Scientist: Our target is Peptidase B from Enterobacterales, or possibly just one domain of it, and the binder is an 87-residue minibinder.
Target sequence: MTTETMQITLSHQPADARWGEKALLSTNNDGITIHLTGNGKLGAIQRAARKIDGQGIRQVTLAGEGWGLEQSWAFWQGFRGPKGQRSVEWPQLSADDRQELDRRLKIVDWVRDTINMPAEDLGPEQLRPAPLT
Starting binder sequence: QSRIEMARDLVKDLKREADRNGNKPMSTYLTGLLLALAEAEDDDDDDDFDELDFRLDNILDEFEENNPDGADRMRKIVRRLKRMLRQ

Here is the predicted structure of the unmutated complex.
């Protein structure tokens, strides 16, 4: 019954050299660190999240400094997958940023629900994309 | 099933055991091993084994420094992984 939440942190410092030159990811006793030392930091977060999801991790906490709206969204884009439930404990965001995150998440959920509906349940109306709000 | 896939399956089993026992340092460093194996699997090139071997040793070394009580067990795990990968 053990559900483990993996702690994910960001660092602008390189990983210990033992993880490899310019390593994107390292682990320690507390969890996984994403090392943002190059260009395209949001893309790096997304790639890291994809790799983390690929290991079967389904529950994470975005911990520590640096997790703003765009970083959190980039992580979700890599962590979300085609099937199965995922859980993210989001960082403490401003009310405006959390509202925007929730709006983005709702749009993706609508698309996923439409794509995953059985064929006999899909009519032409259900195949149209949800309006943006 | 490739050697790397078999090694990853072993590490996943060991991670589930560590999670059941509440051994967080073991679980997170086993995740580090999974990530290293996944990078090697994506390349799928036997010439990369020397790099993977060094990375496994380096992860073990860092674990041992931070977790001396678990060092003997992690060392045995890494040695077993290396034997599987060299078959």
How does the starting design sit?

Colleague: It lays three helices against the target. On helix 1, the binder's Arg8 hydrogen-bonds with the target's Gln55, and Asp19 lies close to Glu4, another acid. Helix 2 does much of the work: Lys24 and Pro25 rest on the loop at Asn29 and Asp30, Thr28 meets Met6 and Thr27, Tyr29 covers Trp19, and Leu34 and Leu35 lie against the target helix carrying Lys51 and Gln55. On helix 3, Asn58, Ile59, Glu62 and Glu65 gather around the target's Arg18 and Trp19, with Glu62 also near the acid Asp16. Every verdict on binding here is a prediction drawn from a modelled interface, and the structures are computed too; nothing is measured.

Scientist: Start with Ala38→Gln, on helix 2. Is it expected to be affinity-enhancing or affinity-reducing?

Colleague: Expected to be enhancing, by a large margin, so Gln38 enters the template. The contacts don't explain the size of that gain. Ala38 only grazes the target's Gln55, and Gln38 does little more in this model. Glutamine does bring a longer, polar side chain to a polar neighbour, but that is only a possible reason.

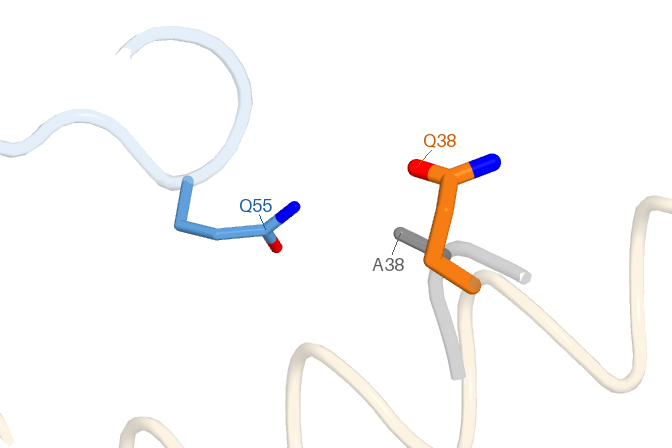
Ala38→Gln beside the target's Gln55, with the old side chain in gray, the new one in orange and the target in blue. Each close-up shows one of several predicted models, with close polar atoms joined by dashes; only those that persist from model to model count as bonds in the text.

Scientist: Next step, still on helix 2: Leu34→Met. Does it cost us anything in predicted binding?

Colleague: No cost is predicted; binding holds about level, and the template keeps Leu34. Leucine rests against the target's Gln55, and methionine does the same. The two are similar in size and both greasy, which probably explains why the swap matters so little.

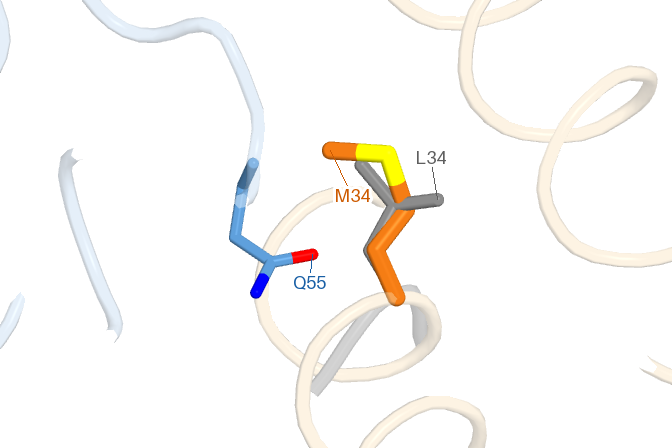
Leu34→Met beside the target's Gln55.

Scientist: Now helix 1, with Lys15→Tyr. How would you describe its impact on binding?

Colleague: Negative, most likely, and strongly so; the template stays as it is. Lys15 has only a marginal contact with the target's Met6, so there is little to lose on paper. With Tyr15, though, the model no longer settles on a reliable placement, so its contacts can't be read. The bulk of the ring may be hard to fit here, but that is a guess.

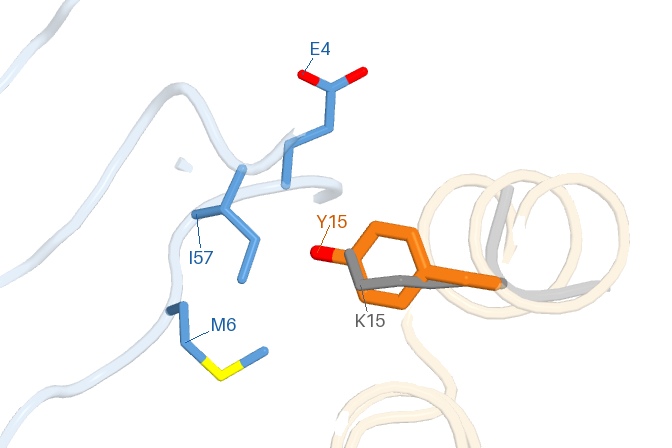
Lys15→Tyr, with the variant laid onto the earlier design's pose, near the target's Glu4, Met6 and Ile57.

Scientist: Take Tyr29→Phe, which removes just a hydroxyl from helix 2. Rank it against the template: which is predicted to bind more strongly?

Colleague: The template, by a wide margin, so Tyr29 stays. Tyr29 lies over the target's Trp19 and touches Asn28 and Asn29 in the neighbouring loop. Phenylalanine keeps the aromatic ring but loses the polar hydroxyl, and the modelled complex becomes unreliable. The listed contacts show no hydrogen bond from that hydroxyl, so they don't account for so large a drop.

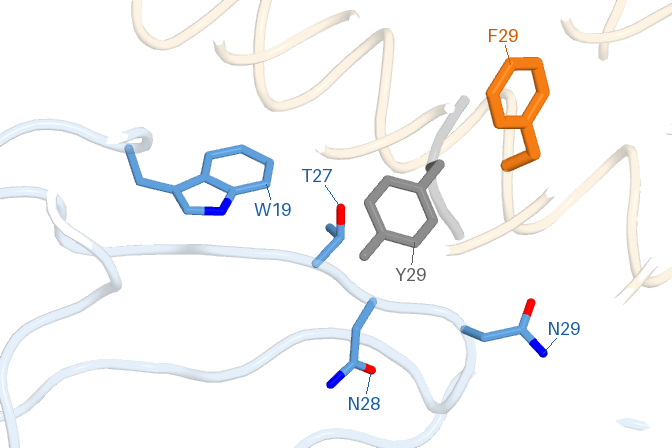
Tyr29→Phe near the target's Trp19, Thr27, Asn28 and Asn29.

Scientist: Suppose we introduce two edits together, Lys15→Tyr on helix 1 and Glu65→Arg on helix 3. What happens to predicted binding?

Colleague: It decreases sharply, and neither edit is kept. Glu65 forms a salt bridge with the target's Arg18. Arginine there would set two positive charges facing each other, which plausibly hurts. But Lys15→Tyr already does badly alone, so this step can't say how much Glu65→Arg adds. Again, the variant has no dependable pose to read.

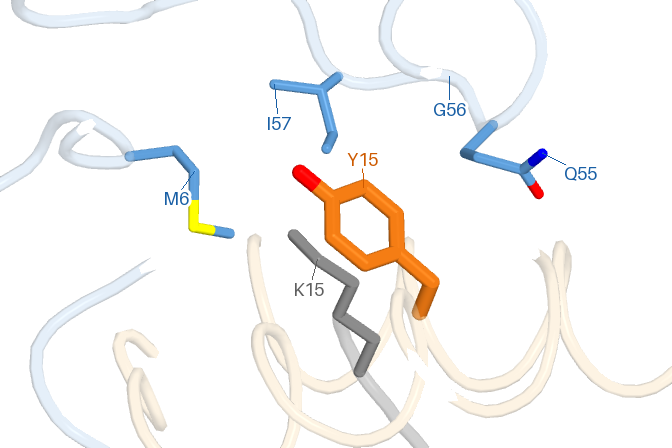
Lys15→Tyr near the target's Met6, Gln55, Gly56 and Ile57.

Scientist: Another pair: Arg8→Leu on helix 1 and Pro25→Leu at the start of helix 2. Are they expected to be affinity-enhancing or affinity-reducing?

Colleague: Expected to be reducing, and heavily, so the template keeps Arg8 and Pro25. Arg8 hydrogen-bonds with the target's Gln55, while Pro25 rests on Asn29. Leucine's side chain can't hydrogen-bond, so losing Arg8 is a plausible part of the problem. The two edits aren't separated, however, and the variant's own placement is too uncertain to show new contacts.

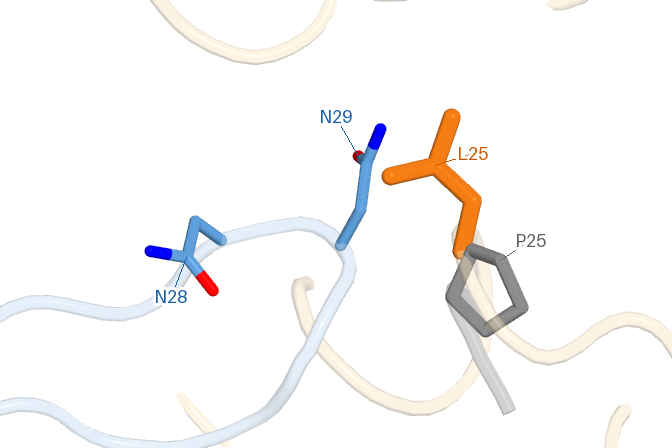
Pro25→Leu near the target's Asn28 and Asn29.

Scientist: Back to helix 3, with Glu65→Tyr alone. Does it cost us anything in predicted binding?

Colleague: Yes, a great deal of binding is predicted to be lost, and Glu65 stays. This time the position is tested by itself. Glutamate pairs its negative charge with the target's Arg18; tyrosine is bulkier and has no such charge to offer. That likely contributes, though the model gives no trustworthy pose for Tyr65.

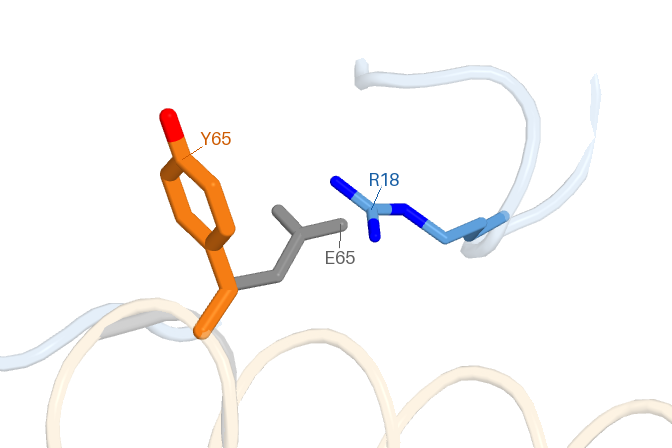
Glu65→Tyr, with the variant laid onto the earlier design's pose, near the target's Arg18.

Scientist: Consider Lys12→Met on helix 1 together with Thr28→Asn on helix 2. How would you describe their impact on binding?

Colleague: Positive, most likely, and plainly so; both edits join the template. Residue 12 makes only slight contact with the target's Gln55, before and after. At position 28, both side chains touch the target's Met6, and the binder's backbone keeps its hydrogen bond to Thr27. Thr28 also hydrogen-bonds through its side chain to the backbone of the target's Asn28; the new asparagine does so to Asn28 and Asn29 alike. It gives up contact with Gly31, and Tyr29 no longer touches Asn29. Asparagine's polar amide seems well suited to this exposed loop backbone, but the edits came together, so the credit stays shared.

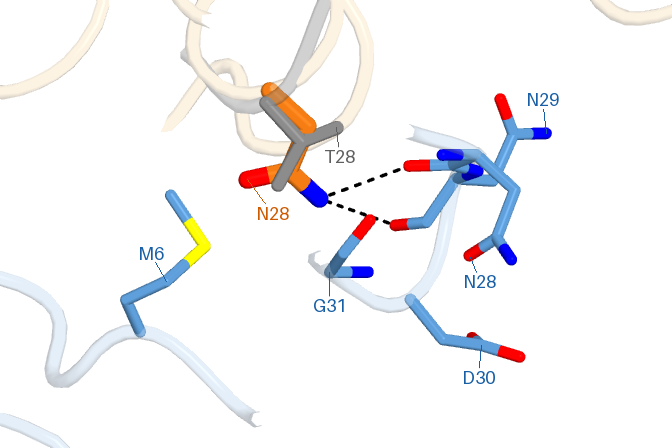
Thr28→Asn near the target's Met6, Asn28, Asn29, Asp30 and Gly31.

Scientist: Now Arg8→Gln on helix 1 with Tyr29→Ala on helix 2. Against the template, which is predicted to bind more strongly?

Colleague: The template, by far, so neither edit is carried forward. In the current template, Arg8 hydrogen-bonds with both Gln55 and the backbone of Gly54 on the target, and Tyr29 covers Trp19, Thr27 and Asn28. Alanine is far too small to replace that aromatic cover, a likely reason for some of the loss. How much belongs to Gln8 is unknown, because the variant isn't confidently placed.

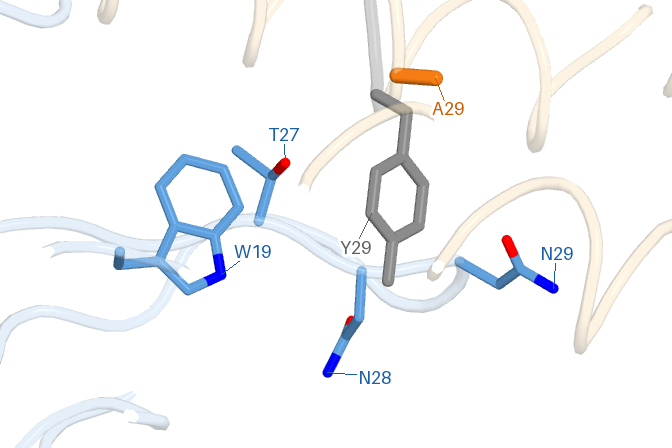
Tyr29→Ala near the target's Trp19, Thr27, Asn28 and Asn29.

Scientist: Suppose helix 3 takes Glu62→Asn and Glu65→Gln, trading two acids for neutral amides. What happens to predicted binding?

Colleague: It decreases, plainly though not drastically, and both glutamates stay. Glu62 packs against the target's Arg18 and Trp19 and hydrogen-bonds with Trp19. Asn62 keeps the hydrogen bond and the Arg18 contact but no longer covers Trp19, perhaps because it is shorter. Gln65 replaces the salt bridge to Arg18 with a hydrogen bond. Arg8 and Asn58 each lose a hydrogen bond to the target's backbone as well, so the loss can't be pinned on one edit.

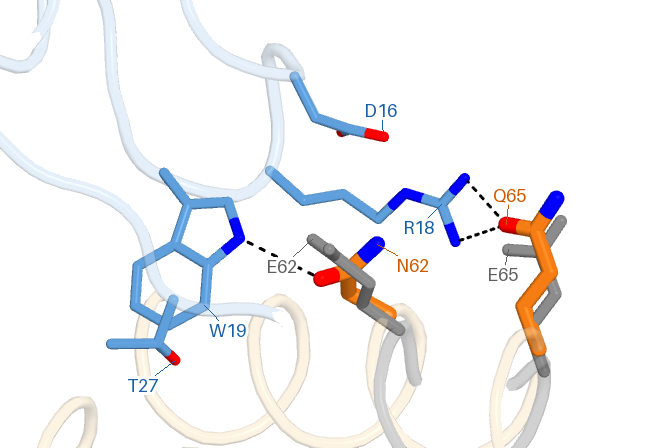
Glu62→Asn and Glu65→Gln near the target's Asp16, Arg18, Trp19 and Thr27.

Scientist: Two more acids, then: Asp19→Ala on helix 1 and Glu62→Ile on helix 3. Are these expected to be affinity-enhancing or affinity-reducing?

Colleague: Expected to be enhancing, plainly, and both enter the template. Asp19 barely meets the target's Thr2 and Glu4, whereas Ala19 packs against Glu4. Ile62 loses the hydrogen bond to Trp19 but still covers both Trp19 and Arg18. Each edit removes a negative charge near a target acid, Glu4 in one case and Asp16 in the other, so eased repulsion is a reasonable inference. Around them, Met12 and Thr31 now pack on Gln55, and Lys15 hydrogen-bonds to its backbone, while the binder's Asp61 loses a salt bridge with Arg18. The pair shares the credit.

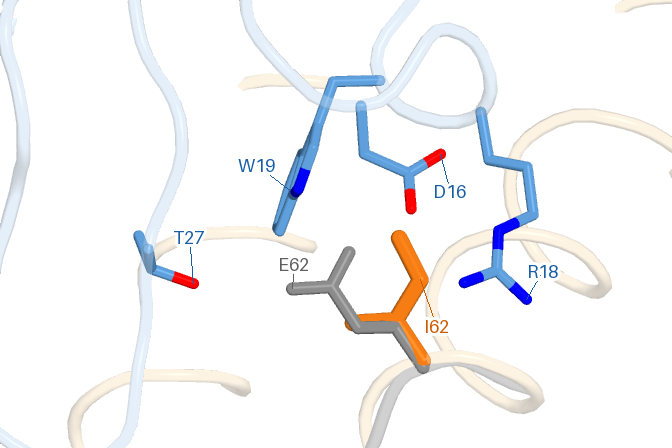
Glu62→Ile near the target's Asp16, Arg18, Trp19 and Thr27.

Scientist: Return to position 19 with Ala19→Thr. Does it cost us anything in predicted binding?

Colleague: No cost is predicted; binding stays about level, and the template keeps Ala19. Both residues pack against the target's Glu4, and Thr19 adds a hydrogen bond to it. Meanwhile Lys15 loses its hydrogen bond to the backbone of Gln55, and Thr31 loses its contact with Gln55. Those changes may simply offset one another.

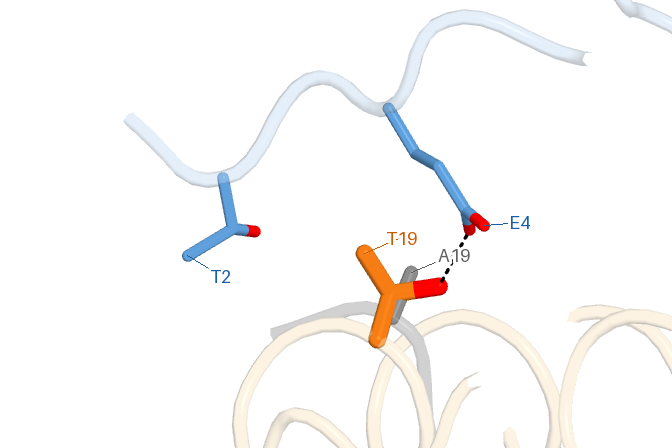
Ala19→Thr near the target's Thr2 and Glu4.

Scientist: Next, Leu35→Lys on helix 2 with Ile62→Val on helix 3. How would you describe their impact on binding?

Colleague: Negative, most likely, and severe; the template keeps Leu35 and Ile62. Leu35 packs against the target's Leu25, Lys51 and Gln55, and Ile62 against Arg18 and Trp19. In the variant the binder adopts a different pose, and neither new residue holds a lasting contact. Placing a charged lysine where a greasy side chain sat, with the target's own Lys51 nearby, is a plausible cause. Valine's share isn't isolated.

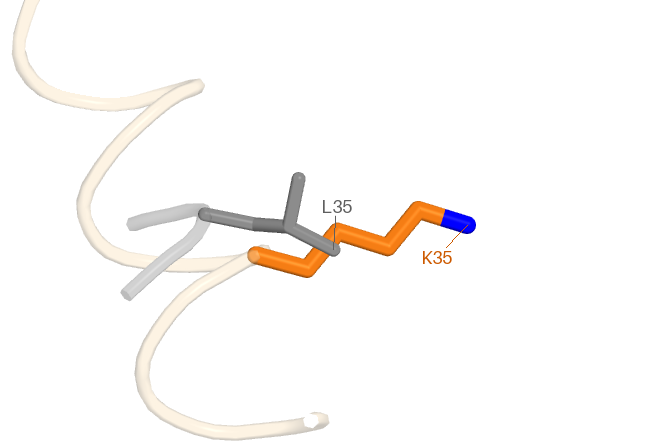
Leu35→Lys, with the old binder laid onto the new pose and no target residue close enough to be drawn.

Scientist: Try Arg8→Lys on helix 1 and Pro25→Asn on helix 2. Rank them against the template: which is predicted to bind more strongly?

Colleague: The template, by a plain margin, so it remains unchanged. Asn25 still rests on the target's Asn29, as Pro25 does. Lys8 keeps the positive charge but loses the hydrogen bonds Arg8 makes to Gln55 and the backbone of Gly54. Lysine has fewer hydrogen-bonding groups than arginine, which may be why. The contacts point towards position 8, but the pair doesn't prove it.

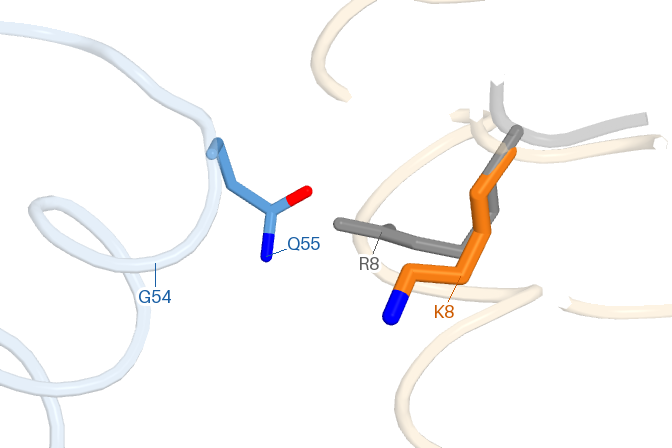
Arg8→Lys near the target's Gly54 and Gln55.

Scientist: Suppose we introduce Lys24→Phe on helix 2 and Glu65→Gln on helix 3. What happens to predicted binding?

Colleague: It stays about where it is, and neither edit is adopted. Lys24 packs on the target's Asp30; Phe24 packs on Glu4 instead. Gln65 still reaches Arg18, now by a hydrogen bond rather than a salt bridge. The binder's Asp61 forms a salt bridge with that same arginine, which may make up for the lost charge at 65.

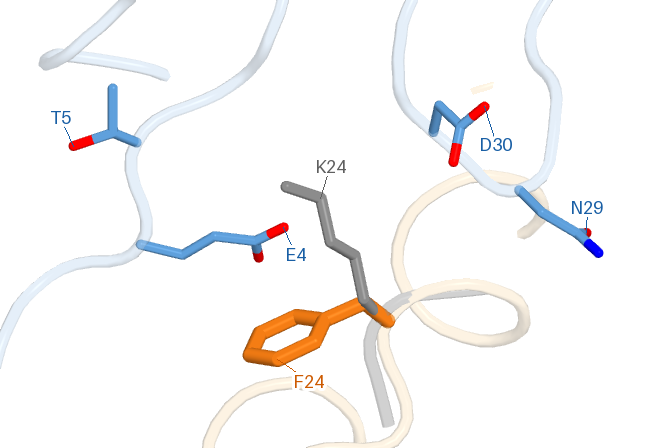
Lys24→Phe near the target's Glu4, Thr5, Asn29 and Asp30.

Scientist: Now Lys15→Gln on helix 1 and Gln38→Arg on helix 2. Are they expected to be affinity-enhancing or affinity-reducing?

Colleague: Expected to be reducing, plainly, so Lys15 and Gln38 stay. In the current template, Lys15 hydrogen-bonds to the backbone of the target's Gln55, and Gln38 hydrogen-bonds with Gln55 too. Gln15 has no lasting contact, perhaps because it is shorter, and Arg38 only skims Gln55. Arg8 loses both its hydrogen bonds and Met12 its packing, so this whole edge loosens. The damage can't be divided between the two edits.

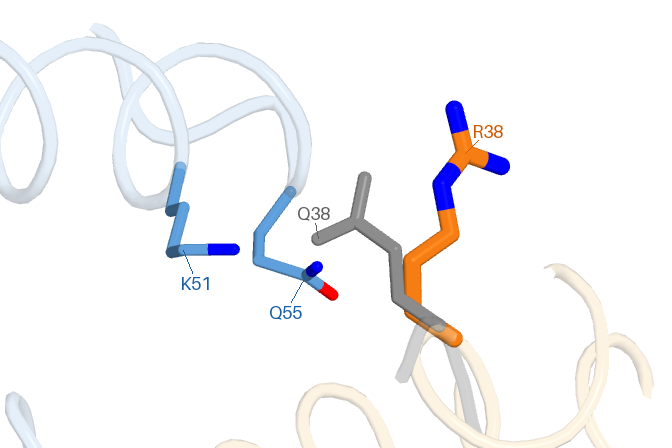
Gln38→Arg near the target's Lys51 and Gln55.

Scientist: Take Tyr29→Phe again, this time with Leu35→Phe, both on helix 2. Does the pair cost us anything in predicted binding?

Colleague: No cost is predicted; binding is about level, and the template keeps Tyr29 and Leu35. Phe29 holds the same contacts as Tyr29, with the target's Trp19, Thr27 and Asn28. The larger Phe35 keeps the contacts of Leu35 and adds Thr27, Ile32 and Ile52. Against that, Arg8 and Gln38 each lose a hydrogen bond, and Thr31 loses its contact with Gln55. Phe29 alone fared very badly in an earlier template, so its effect depends on its surroundings; whether Phe35 rescues it isn't shown.

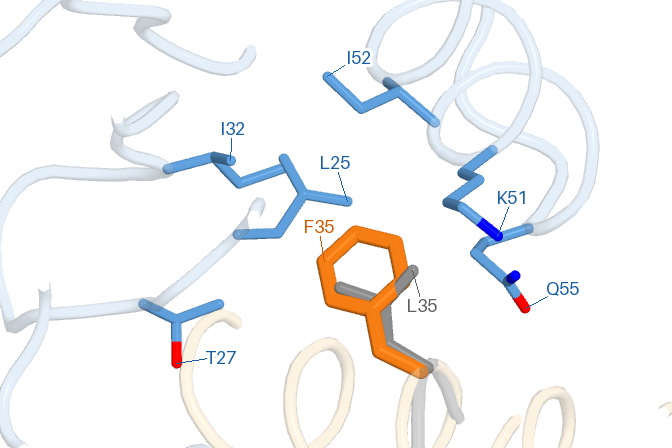
Leu35→Phe near the target's Leu25, Thr27, Ile32, Lys51, Ile52 and Gln55.

Scientist: And Tyr29→Ile alone? How would you describe its impact on binding?

Colleague: Negative, most likely, and strongly; Tyr29 stays. Ile29 still touches the target's Trp19 but loses Thr27 and Asn28. Isoleucine is greasy but has no aromatic ring, which probably makes it a poorer cover here. Arg8 also loses both hydrogen bonds, and Met12 its contact with Gln55. New contacts with Lys51, from Gln38 and Asp42, evidently don't make up for this in the prediction.

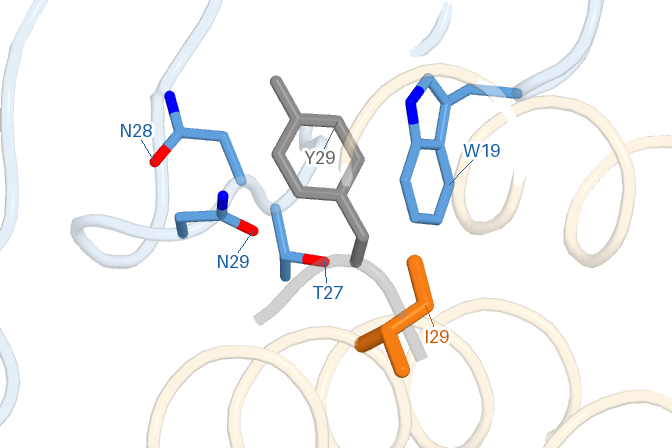
Tyr29→Ile near the target's Trp19, Thr27, Asn28 and Asn29.

Scientist: So which design comes out best overall?

Colleague: The template as it now stands, with Met12, Ala19, Asn28, Gln38 and Ile62. It is predicted to bind far more strongly than the starting design, with a confidently modelled interface.
Final binder sequence: QSRIEMARDLVMDLKREAARNGNKPMSNYLTGLLLALQEAEDDDDDDDFDELDFRLDNILDIFEENNPDGADRMRKIVRRLKRMLRQ

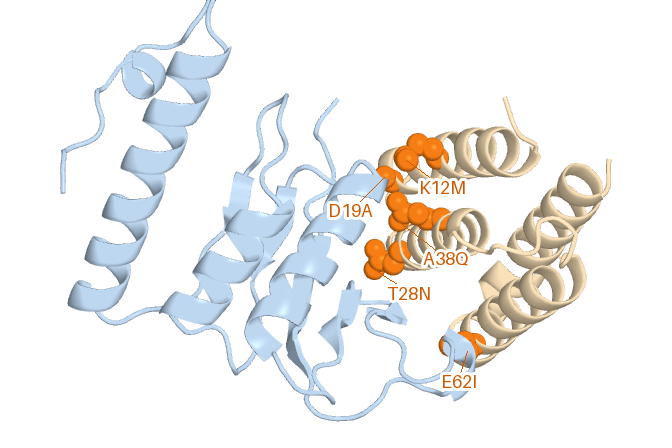
The whole final complex, with the target in pale blue, the binder in pale orange and the side chains that differ from the start as orange spheres.

Scientist: What does this target want from a binder, then?

Colleague: The predictions favor an aromatic residue at 29 over the target's Trp19, with tyrosine the safest choice: isoleucine fails alone, alanine fails in a pair, and phenylalanine depends on context. Beside it, asparagine at 28 suits the loop backbone at Asn28 and Asn29, though its gain is shared with Met12. Greasy side chains suit 34 and 35, against the helix carrying Lys51 and Gln55; lysine at 35 appears only in a failing pair.

Around Gln55, they favor arginine at 8, lysine at 15 and glutamine at 38. Replacements at 8 fail only in pairs, so that lesson is tentative, while tyrosine at 15 fails even alone. The large gain from Gln38 remains largely unexplained.

Facing Arg18, glutamate at 65 is the safe choice. Glutamine holds level in one pair and accompanies a loss in another, while tyrosine fails outright and arginine fails alongside another harmful edit. Near the target's acids Glu4 and Asp16, avoiding extra negative charge looks wise: alanine or threonine serves at 19, and isoleucine at 62 also covers Trp19. Because Ala19 and Ile62 arrived together, their separate worth is still open.